# Side-chain swaps in a minibinder against a Lactococcus WxL domain protein

The target is a WxL domain-containing protein from Lactococcus, and the sequence used here may represent a single domain of it. Its binding site consists mainly of strands near the two ends of the chain, together with adjoining loops.

Target sequence: MTLSTVPNLDFGAQLISPENRGKLYPVTFSDDLTVTDDRRIVKDGWHLSVQQAAPLTSTDGKTVLRNAIFFREVDGGTLKPLEGGGDLAVYNYVSQAALGVQEIVKPTSNWNKKADGAGFYLKDNGKLKAGDYSTVLTWTLGAGPSQ

Starting binder, 68 residues: SLAARVLMGKDENGVYADIELKPFKDEVDEKGRIKKVSFASIFLVEEEEVLKKARELIEKGRKIIAKL

This is the structural model for those sequences.
């Protein structure tokens, strides 16, 4: 079982304006998130989580955007913040093929397919500042159902 | 191995990209979970700053036309 690819989350170039307060910006993925599972002894599904340990930080290091990135698990669902100390569960998969038969799954194919859909968003909380911001995301793939 | 982080921005010459290298290795924790890193990014610009630049470009164009 491998985590073959993980995406960068690009929220694009956005305007700071009073009229945009509360707006959600959808993500563009640089690549698919790809899980390949060809396990031969135990094939009991898998679970995926993501951690954002540090805030979005400007390139000069002087400014941060706190609690700006969110995940929506299901279409029309609530937004869950990514920033924090813990892993955020984002995908569970139940194995469909027999032992030793390869399964290739791309959770990104389900994300950000419509404006209020499941996926990743950046929220304008009315406190954004001009700048170029980035942060590191850590993706964790575990065998079996999530706990 | 190394992972590349792309930092993106915009200046007077247009959009630019920069690359930051970080260790890119599939880590396996004590529970056998596989870890991989990527990046999230956004570029934010003030609306007033964009409008100011647009006015400057329009005025520059008018000066060029006036010399024809």
């Amino acid at each position: 079982m491998t985590l073959s690819t993980v995406p960068n989350l690009d929220f694009g170039a956005q305007l700071i304006s009073p009229e945009n307060r509360g707006k959600l910006y959808p993500v563009t993925f640089s690549d698919d998130l790809t899980v390949t599972d060809d396990r031969r002894i135990v094939k009991d599904g898998w679970h995926l989580s993501v951690q954002q340990a540090a805030p979005l930080t400007s390139t000069d290091g002087k400014t941060v955007l706190r609690n700006a990135i969110f995940f929506r698990e299901v279409d029309g669902g609530t937004l869950k913040p990514l920033e924090g100390g813990g892993d955020l569960a984002v995908y569970n998969y139940v194995s469909q093929a027999a032992l030793g038969v390869q399964e290739i799954v791309k959770p990104t194919s389900n994300w950000n397919k419509k404006a209020d859909g499941a996926g990743f968003y950046l929220k304008d909380n009315g406190k954004l500042k001009a700048g170029d911001y980035s942060t590191v995301l850590t993706w964790t793939l575990g065998a079996g159902p999530s706990q | 191995s190394l992972a590349a982080r792309v930092l993106m921005g915009k200046d007077e010459n247009g959009v630019y990209a920069d690359i930051e290298l970080k260790p890119f290795k599939d880590e396996v924790d004590e529970k056998g979970r596989i870890k991989k890193v990527s990046f999230a990014s956004i570029f934010l610009v003030e609306e007033e700053e964009v409008l100011k630049k647009a006015r400057e470009l329009i005025e520059k164009g008018r000066k060029i036309i006036a010399k024809l």

The binder's third strand lies between two target segments, forming backbone hydrogen bonds with Asn8 to Ile16 on one side and Gly131 to Leu141 on the other. All structures and outcomes described here are model predictions, and none has been checked by experiment. Each variant carries a single swap and is compared with the reference, meaning the best design so far, initially the starting binder.

## Arg5 to Thr

After the Arg5 to Thr swap, the binder is predicted to hold the target about as tightly as the reference does. Arg5, in the binder's first strand, hydrogen bonds to target Ser134 and rests against it, whereas the shorter threonine makes no lasting contact. That interaction appears dispensable in the starting design, which remains the reference.

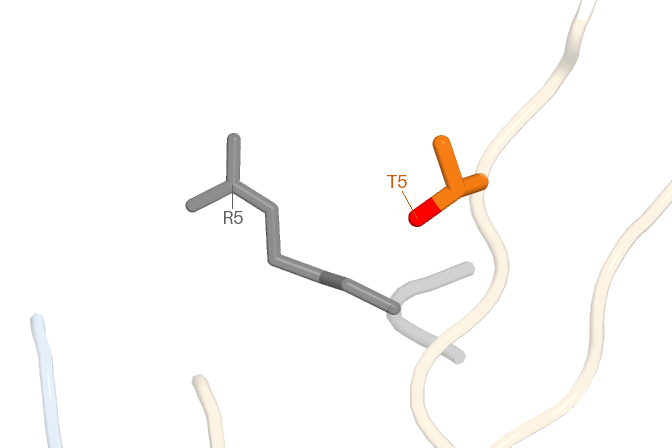
Arg5 to Thr, with the old binder overlaid on the new pose and no target residue near enough to draw; close-ups show the old side chain in gray, the new one in orange and target residues in blue. The close-ups each come from a single predicted structure, whose polar contacts are dashed; the text follows the consensus of the predictions, so the two can differ.

## Phe39 to Tyr

Against the target, the Phe39 to Tyr variant is predicted to perform far better than the reference. This third-strand position keeps its backbone hydrogen bonds to target Asn8 and Leu9 but gives up its contact with Val136. Elsewhere, binder Ala4 gains a backbone hydrogen bond to target Asn8, binder Met8 settles against target Asp132, and binder Lys35 hydrogen bonds to target Thr140. Binder Glu46 and Glu47 release target Ile16.

The added hydroxyl has no evident partner on the target, so the benefit may be indirect, through a change in how the binder sits. Tyr39 is carried forward in the new reference.

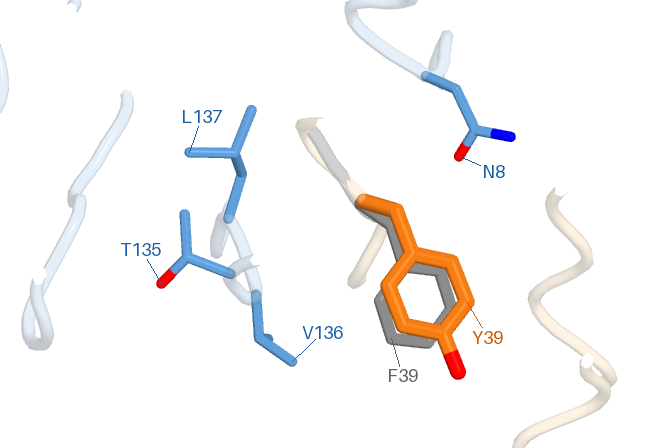
Phe39 to Tyr, with target Asn8, Thr135, Val136 and Leu137.

## Met8 to Tyr

With Met8 changed to Tyr, computed affinity falls far below that of the reference. Met8, in the binder's first strand, lies against target Asp132 and hydrogen bonds to it through the backbone. Tyrosine keeps neither interaction, and the hydrogen bonds from binder Ala4 and Lys35 also disappear. A rigid ring may fit poorly where flexible methionine can adapt.

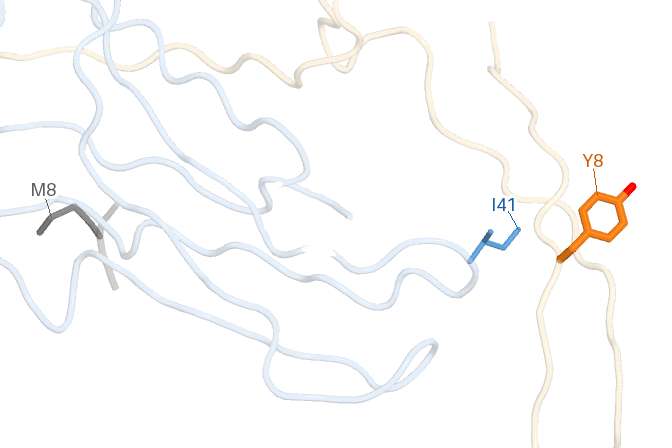
Met8 to Tyr, with the old binder overlaid on the new pose and target Ile41 drawn.

## Lys35 to Phe

Should Lys35 to Phe be adopted, the target is expected to be held much more weakly. In the binder's third strand, Lys35 lies across target Thr138 and Thr140 and hydrogen bonds to the latter. Phenylalanine touches only Thr138, and neighbouring binder Ile34 loses its side-chain contact with target Leu141. These threonines plausibly suit lysine because it offers both a hydrocarbon stem and a polar tip.

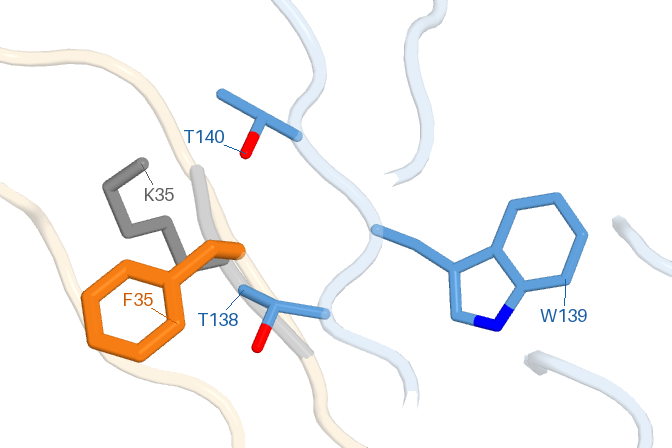
Lys35 to Phe, with target Thr138, Trp139 and Thr140.

## Lys36 to Leu

When binding is modelled for the Lys36 to Leu variant, it is far weaker than for the reference. Binder Lys36 extends along target Leu3, Ser4 and Val6, while its backbone pairs with Trp139. Leucine preserves all of this except the Ser4 contact, but the binder's first strand loses hydrogen bonds at Ala4, Arg5 and Met8. Although the patch is partly hydrophobic, it seems to prefer a long, unbranched side chain.

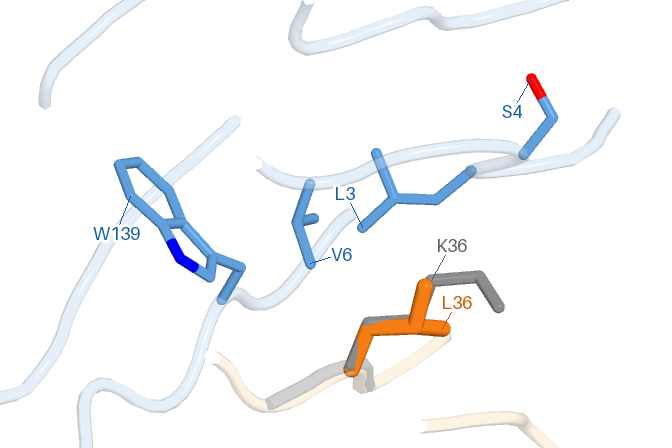
Lys36 to Leu, with target Leu3, Ser4, Val6 and Trp139.

## Leu44 to Ala

The Leu44 to Ala variant is predicted to bind far less tightly than the reference. Near the end of the binder's third strand, Leu44 nestles among target Gln14, Ile16, Leu65, Leu128 and Tyr133. Alanine retains the backbone pairing with target Gly131, but its methyl group reaches only Ile16 and Leu128. The likely cost is an underfilled, largely hydrophobic pocket, which backbone pairing cannot make up for.

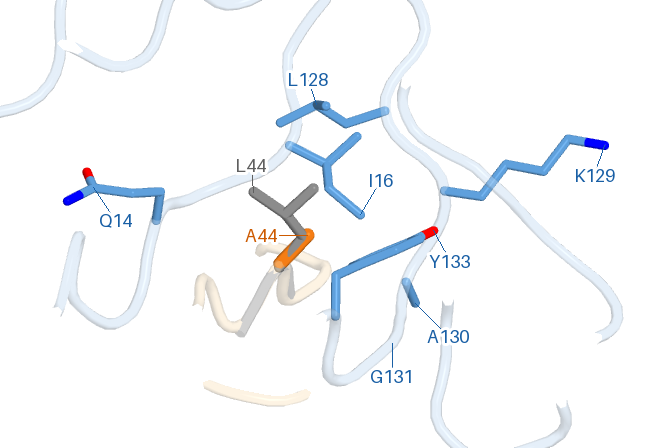
Leu44 to Ala, with target Gln14, Ile16, Leu128, Lys129, Ala130, Gly131 and Tyr133.

## Met8 to Arg

After the Met8 to Arg swap, the modelled binder holds the target more loosely than the reference does. Arginine keeps methionine's contacts with target Asp132 and adds salt bridges to both Asp10 and Asp132, so the contacts alone do not explain the decline. One possibility is that the bridges fail to repay the cost of stripping water from the charged groups.

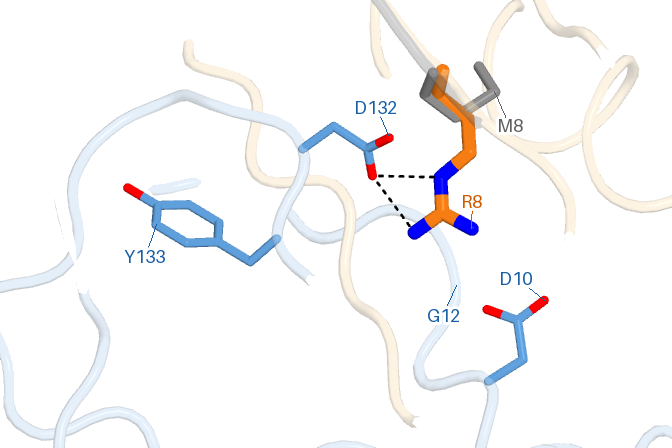
Met8 to Arg, with target Asp10, Gly12, Asp132 and Tyr133.

## Met8 to His

The Met8 to His variant performs far worse than the reference in the prediction. Histidine preserves the contacts with target Asp132 and adds a side-chain hydrogen bond to it, again with no benefit. Taken together, the swaps at this position suggest that a flexible, uncharged side chain suits it best, with rings tolerated least.

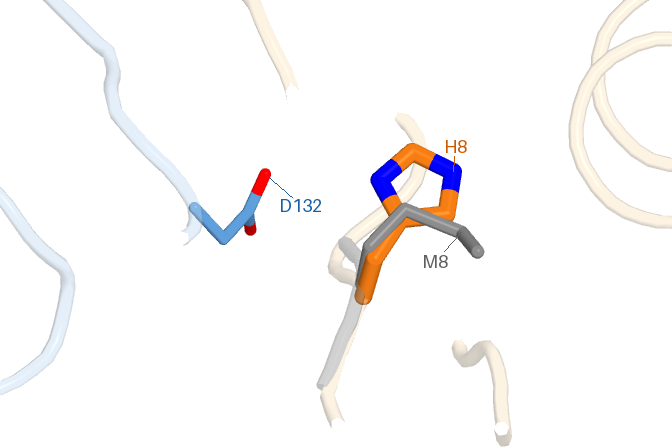
Met8 to His, with target Asp132.

## Arg33 to Phe

For Arg33 to Phe, predicted affinity is sharply decreased relative to the reference. Arg33 occupies the binder loop leading into the third strand and rests on target Thr140 and Gly142, as does phenylalanine. The losses are distant, in the hydrogen bonds of binder Ala4, Arg5 and Met8, and new bonds from binder Lys36 to the target backbone at Leu3 and Ser4 do not offset them. A wholly nonpolar group may be unsuitable in this loop.

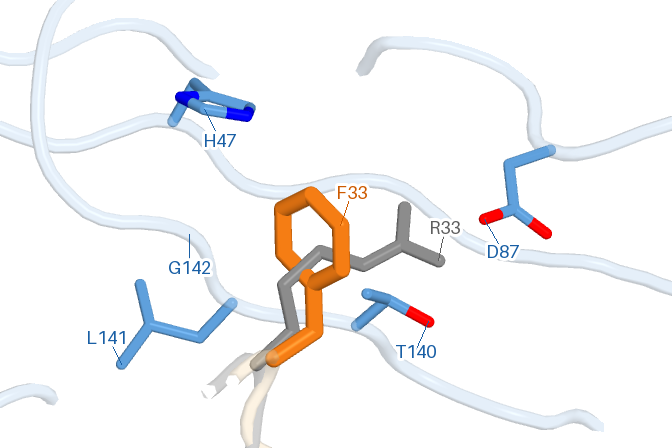
Arg33 to Phe, with target His47, Asp87, Thr140, Leu141 and Gly142.

## Arg33 to His

Should Arg33 to His be adopted, the target is predicted to be held about equally tightly. Histidine also rests on target Thr140 and Gly142, and the remaining interface is unchanged. Since this polar ring is tolerated where phenylalanine is not, polarity may matter more here than length or a full positive charge. The reference keeps Arg33.

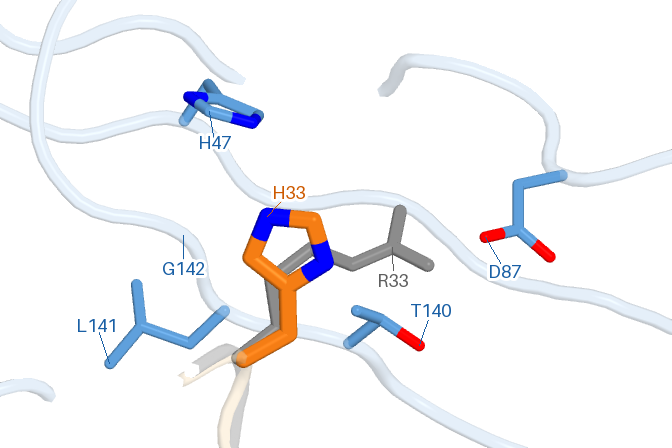
Arg33 to His, with target His47, Asp87, Thr140, Leu141 and Gly142.

## Glu47 to Tyr

Assessed for binding, the Glu47 to Tyr variant is computed to be far weaker than the reference. Glu47, in the loop after the binder's third strand, only grazes target Leu15. Tyrosine lies against target Leu15 and Ser17 and pairs its backbone with Ile16, but the hydrogen bonds of binder Ala4, Arg5 and Met8 are lost. The local gain may come at the expense of the overall fit.

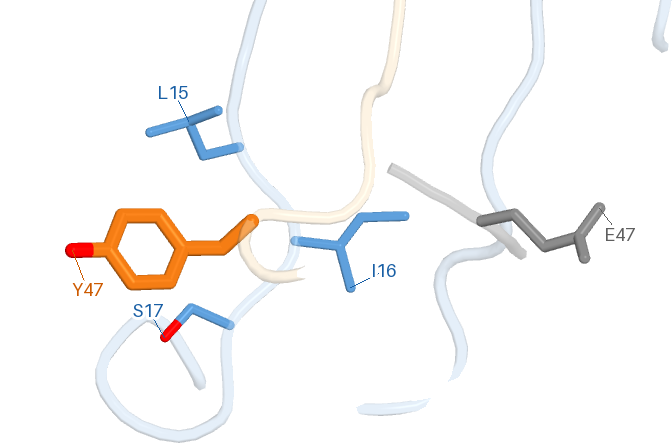
Glu47 to Tyr, with the old binder overlaid on the new pose and target Leu15, Ile16 and Ser17 drawn.

## Ser41 to Gly

The Ser41 to Gly variant is expected to bind about as well as the reference. Glycine gives up serine's contact with target Ser134 but maintains backbone pairing with Leu9 and Phe11, while binder Lys22 comes to touch target Val136. This third-strand position appears to work mainly through its backbone. The reference keeps Ser41.

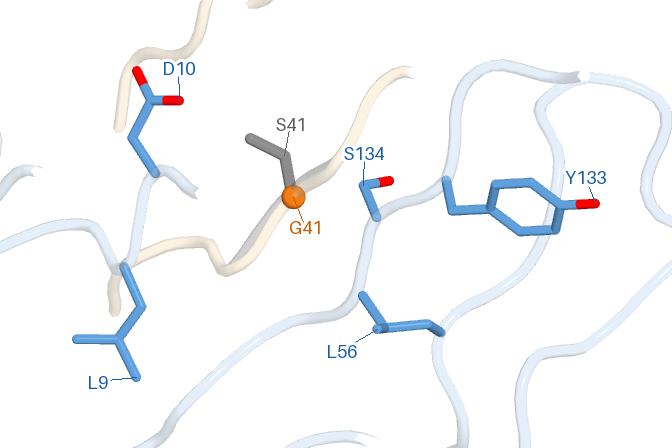
Ser41 to Gly, with target Leu9, Asp10, Leu56, Tyr133 and Ser134.

## Glu47 to Ile

After the Glu47 to Ile swap, the predicted hold on the target is much looser than that of the reference. Isoleucine gains the backbone pairing with target Ile16 that glutamate lacks. However, binder Met8, Lys36 and Val45 lose their side-chain contacts with target Asp132, Ser4 and Leu15, respectively. As with tyrosine, a bulky, more hydrophobic residue seems to draw this loop toward the target while disturbing the fit elsewhere.

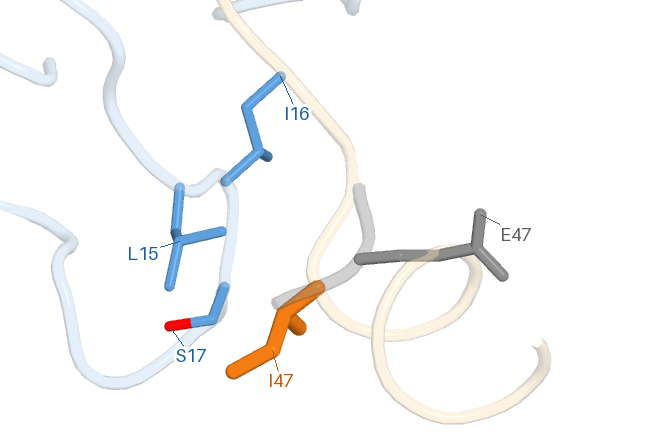
Glu47 to Ile, with target Leu15, Ile16 and Ser17.

## Glu46 to Asp

Against the target, the Glu46 to Asp variant is computed to perform far worse than the reference. Glu46, in the same binder loop, leans on target Ala130, whereas aspartate only brushes Ala130 and Ile16. The hydrogen bonds of binder Ala4, Arg5 and Met8 disappear too. Because the charge is unchanged, the shorter reach or different backbone preferences of aspartate are the likelier cause.

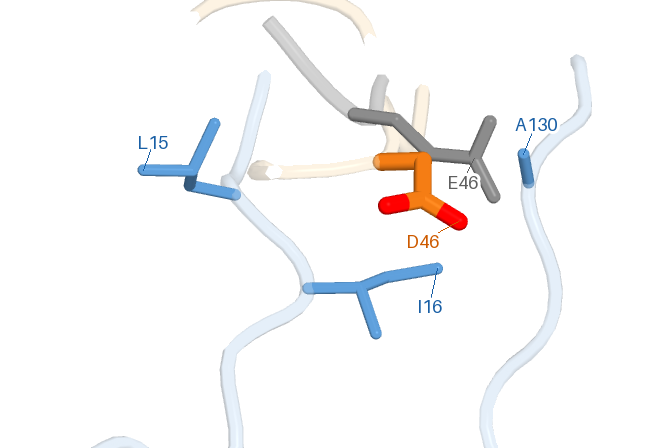
Glu46 to Asp, with target Leu15, Ile16 and Ala130.

## Ile34 to Gln

With Ile34 changed to Gln, predicted affinity is increased relative to the reference. At the start of the binder's third strand, Ile34 both pairs with the backbone of target Leu141 and lies against that residue. Glutamine retains only the pairing, but reaches the start of the target chain, touching Thr2 and hydrogen bonding to the backbone of Met1 and Leu3. Binder Lys22 also gains contact with target Val136.

The amide probably helps by satisfying exposed backbone groups, which isoleucine's side chain cannot do. Gln34 joins Tyr39 in the new reference.

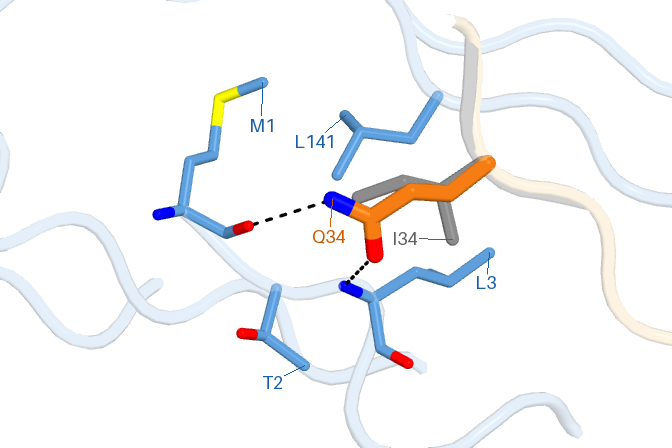
Ile34 to Gln, with target Met1, Thr2, Leu3 and Leu141.

## Ile42 to Val

Should Ile42 to Val be adopted, the modelled grip on the target stays about the same. In the binder's third strand, Ile42 contacts target Phe11, Gln14, Leu122 and Tyr133, and pairs with the Tyr133 backbone. Valine loses only Gln14. It apparently still covers the hydrophobic part of the pocket, and its branched shape is equally at home in a strand. The reference keeps Ile42.

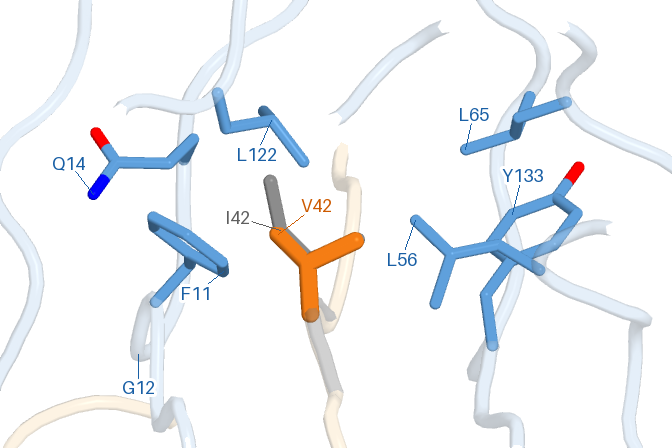
Ile42 to Val, with target Phe11, Gly12, Gln14, Leu56, Leu65, Leu122 and Tyr133.

## Arg62 to Glu

When binding is computed for the Arg62 to Glu variant, it is far weaker than for the reference. From the binder's helix, Arg62 forms a salt bridge with target Asp10 and touches Thr28. Glutamate keeps neither, and binder Arg5 also loses the salt bridge it makes with target Asp132 in the reference. A new bridge from binder Arg33 to target Asp87 does not compensate. Replacing attraction to Asp10 with repulsion is the likely explanation.

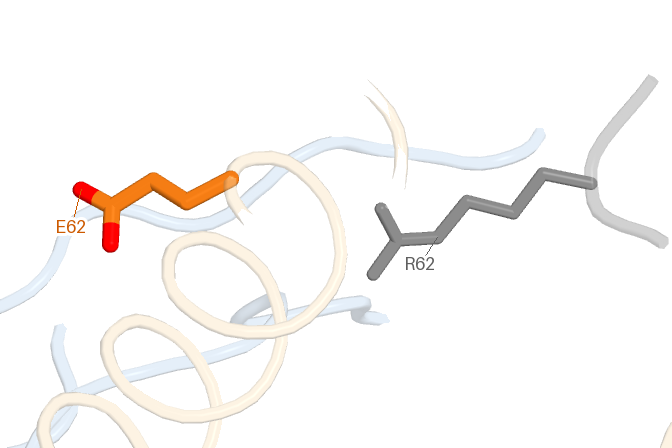
Arg62 to Glu, with the old binder overlaid on the new pose and no target residue near enough to draw.

## The resulting design

The best design overall combines Phe39 to Tyr with Ile34 to Gln. It is predicted to bind far better than the starting binder, and its interface is modelled with confidence.

Final binder: SLAARVLMGKDENGVYADIELKPFKDEVDEKGRQKKVSYASIFLVEEEEVLKKARELIEKGRKIIAKL

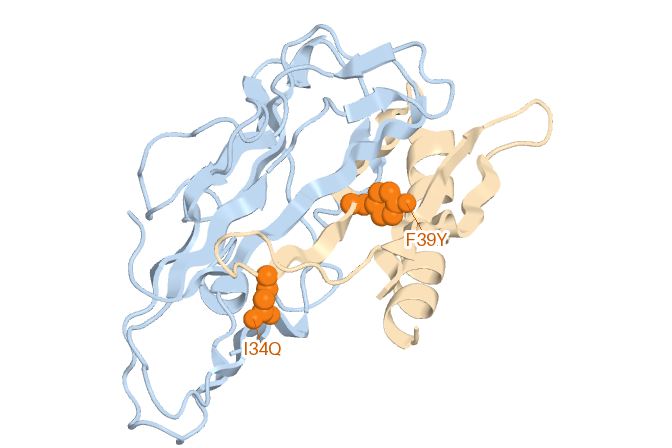
The whole final complex, with the target in pale blue, the binder in pale orange and the side chains that differ from the start as orange spheres.

## What this target wants from a binder

The predictions favor a strand, binder residues 34 to 45, whose backbone pairs with target segments on both sides. Along it, they favor glutamine at 34 to reach the target's first residues, long lysines at 35 and 36, and tyrosine over phenylalanine at 39. Hydrophobic side chains suit the pocket around target Tyr133: isoleucine or valine at binder position 42, and the bulk of leucine at 44. Binder position 41 needs little beyond its backbone.

Outside that strand, the predictions favor methionine at binder position 8, a polar residue such as arginine or histidine at 33, glutamates at 46 and 47, and arginine at 62 opposite target Asp10. They disfavor rings or arginine at 8, phenylalanine at 33 or 35, leucine at 36, shorter side chains at 44 or 46, bulky hydrophobic residues at 47, and negative charge at 62. Extra local contacts are not enough by themselves, and several swaps that weaken predicted binding also disturb the binder's first strand, so each swap is best judged across the whole interface.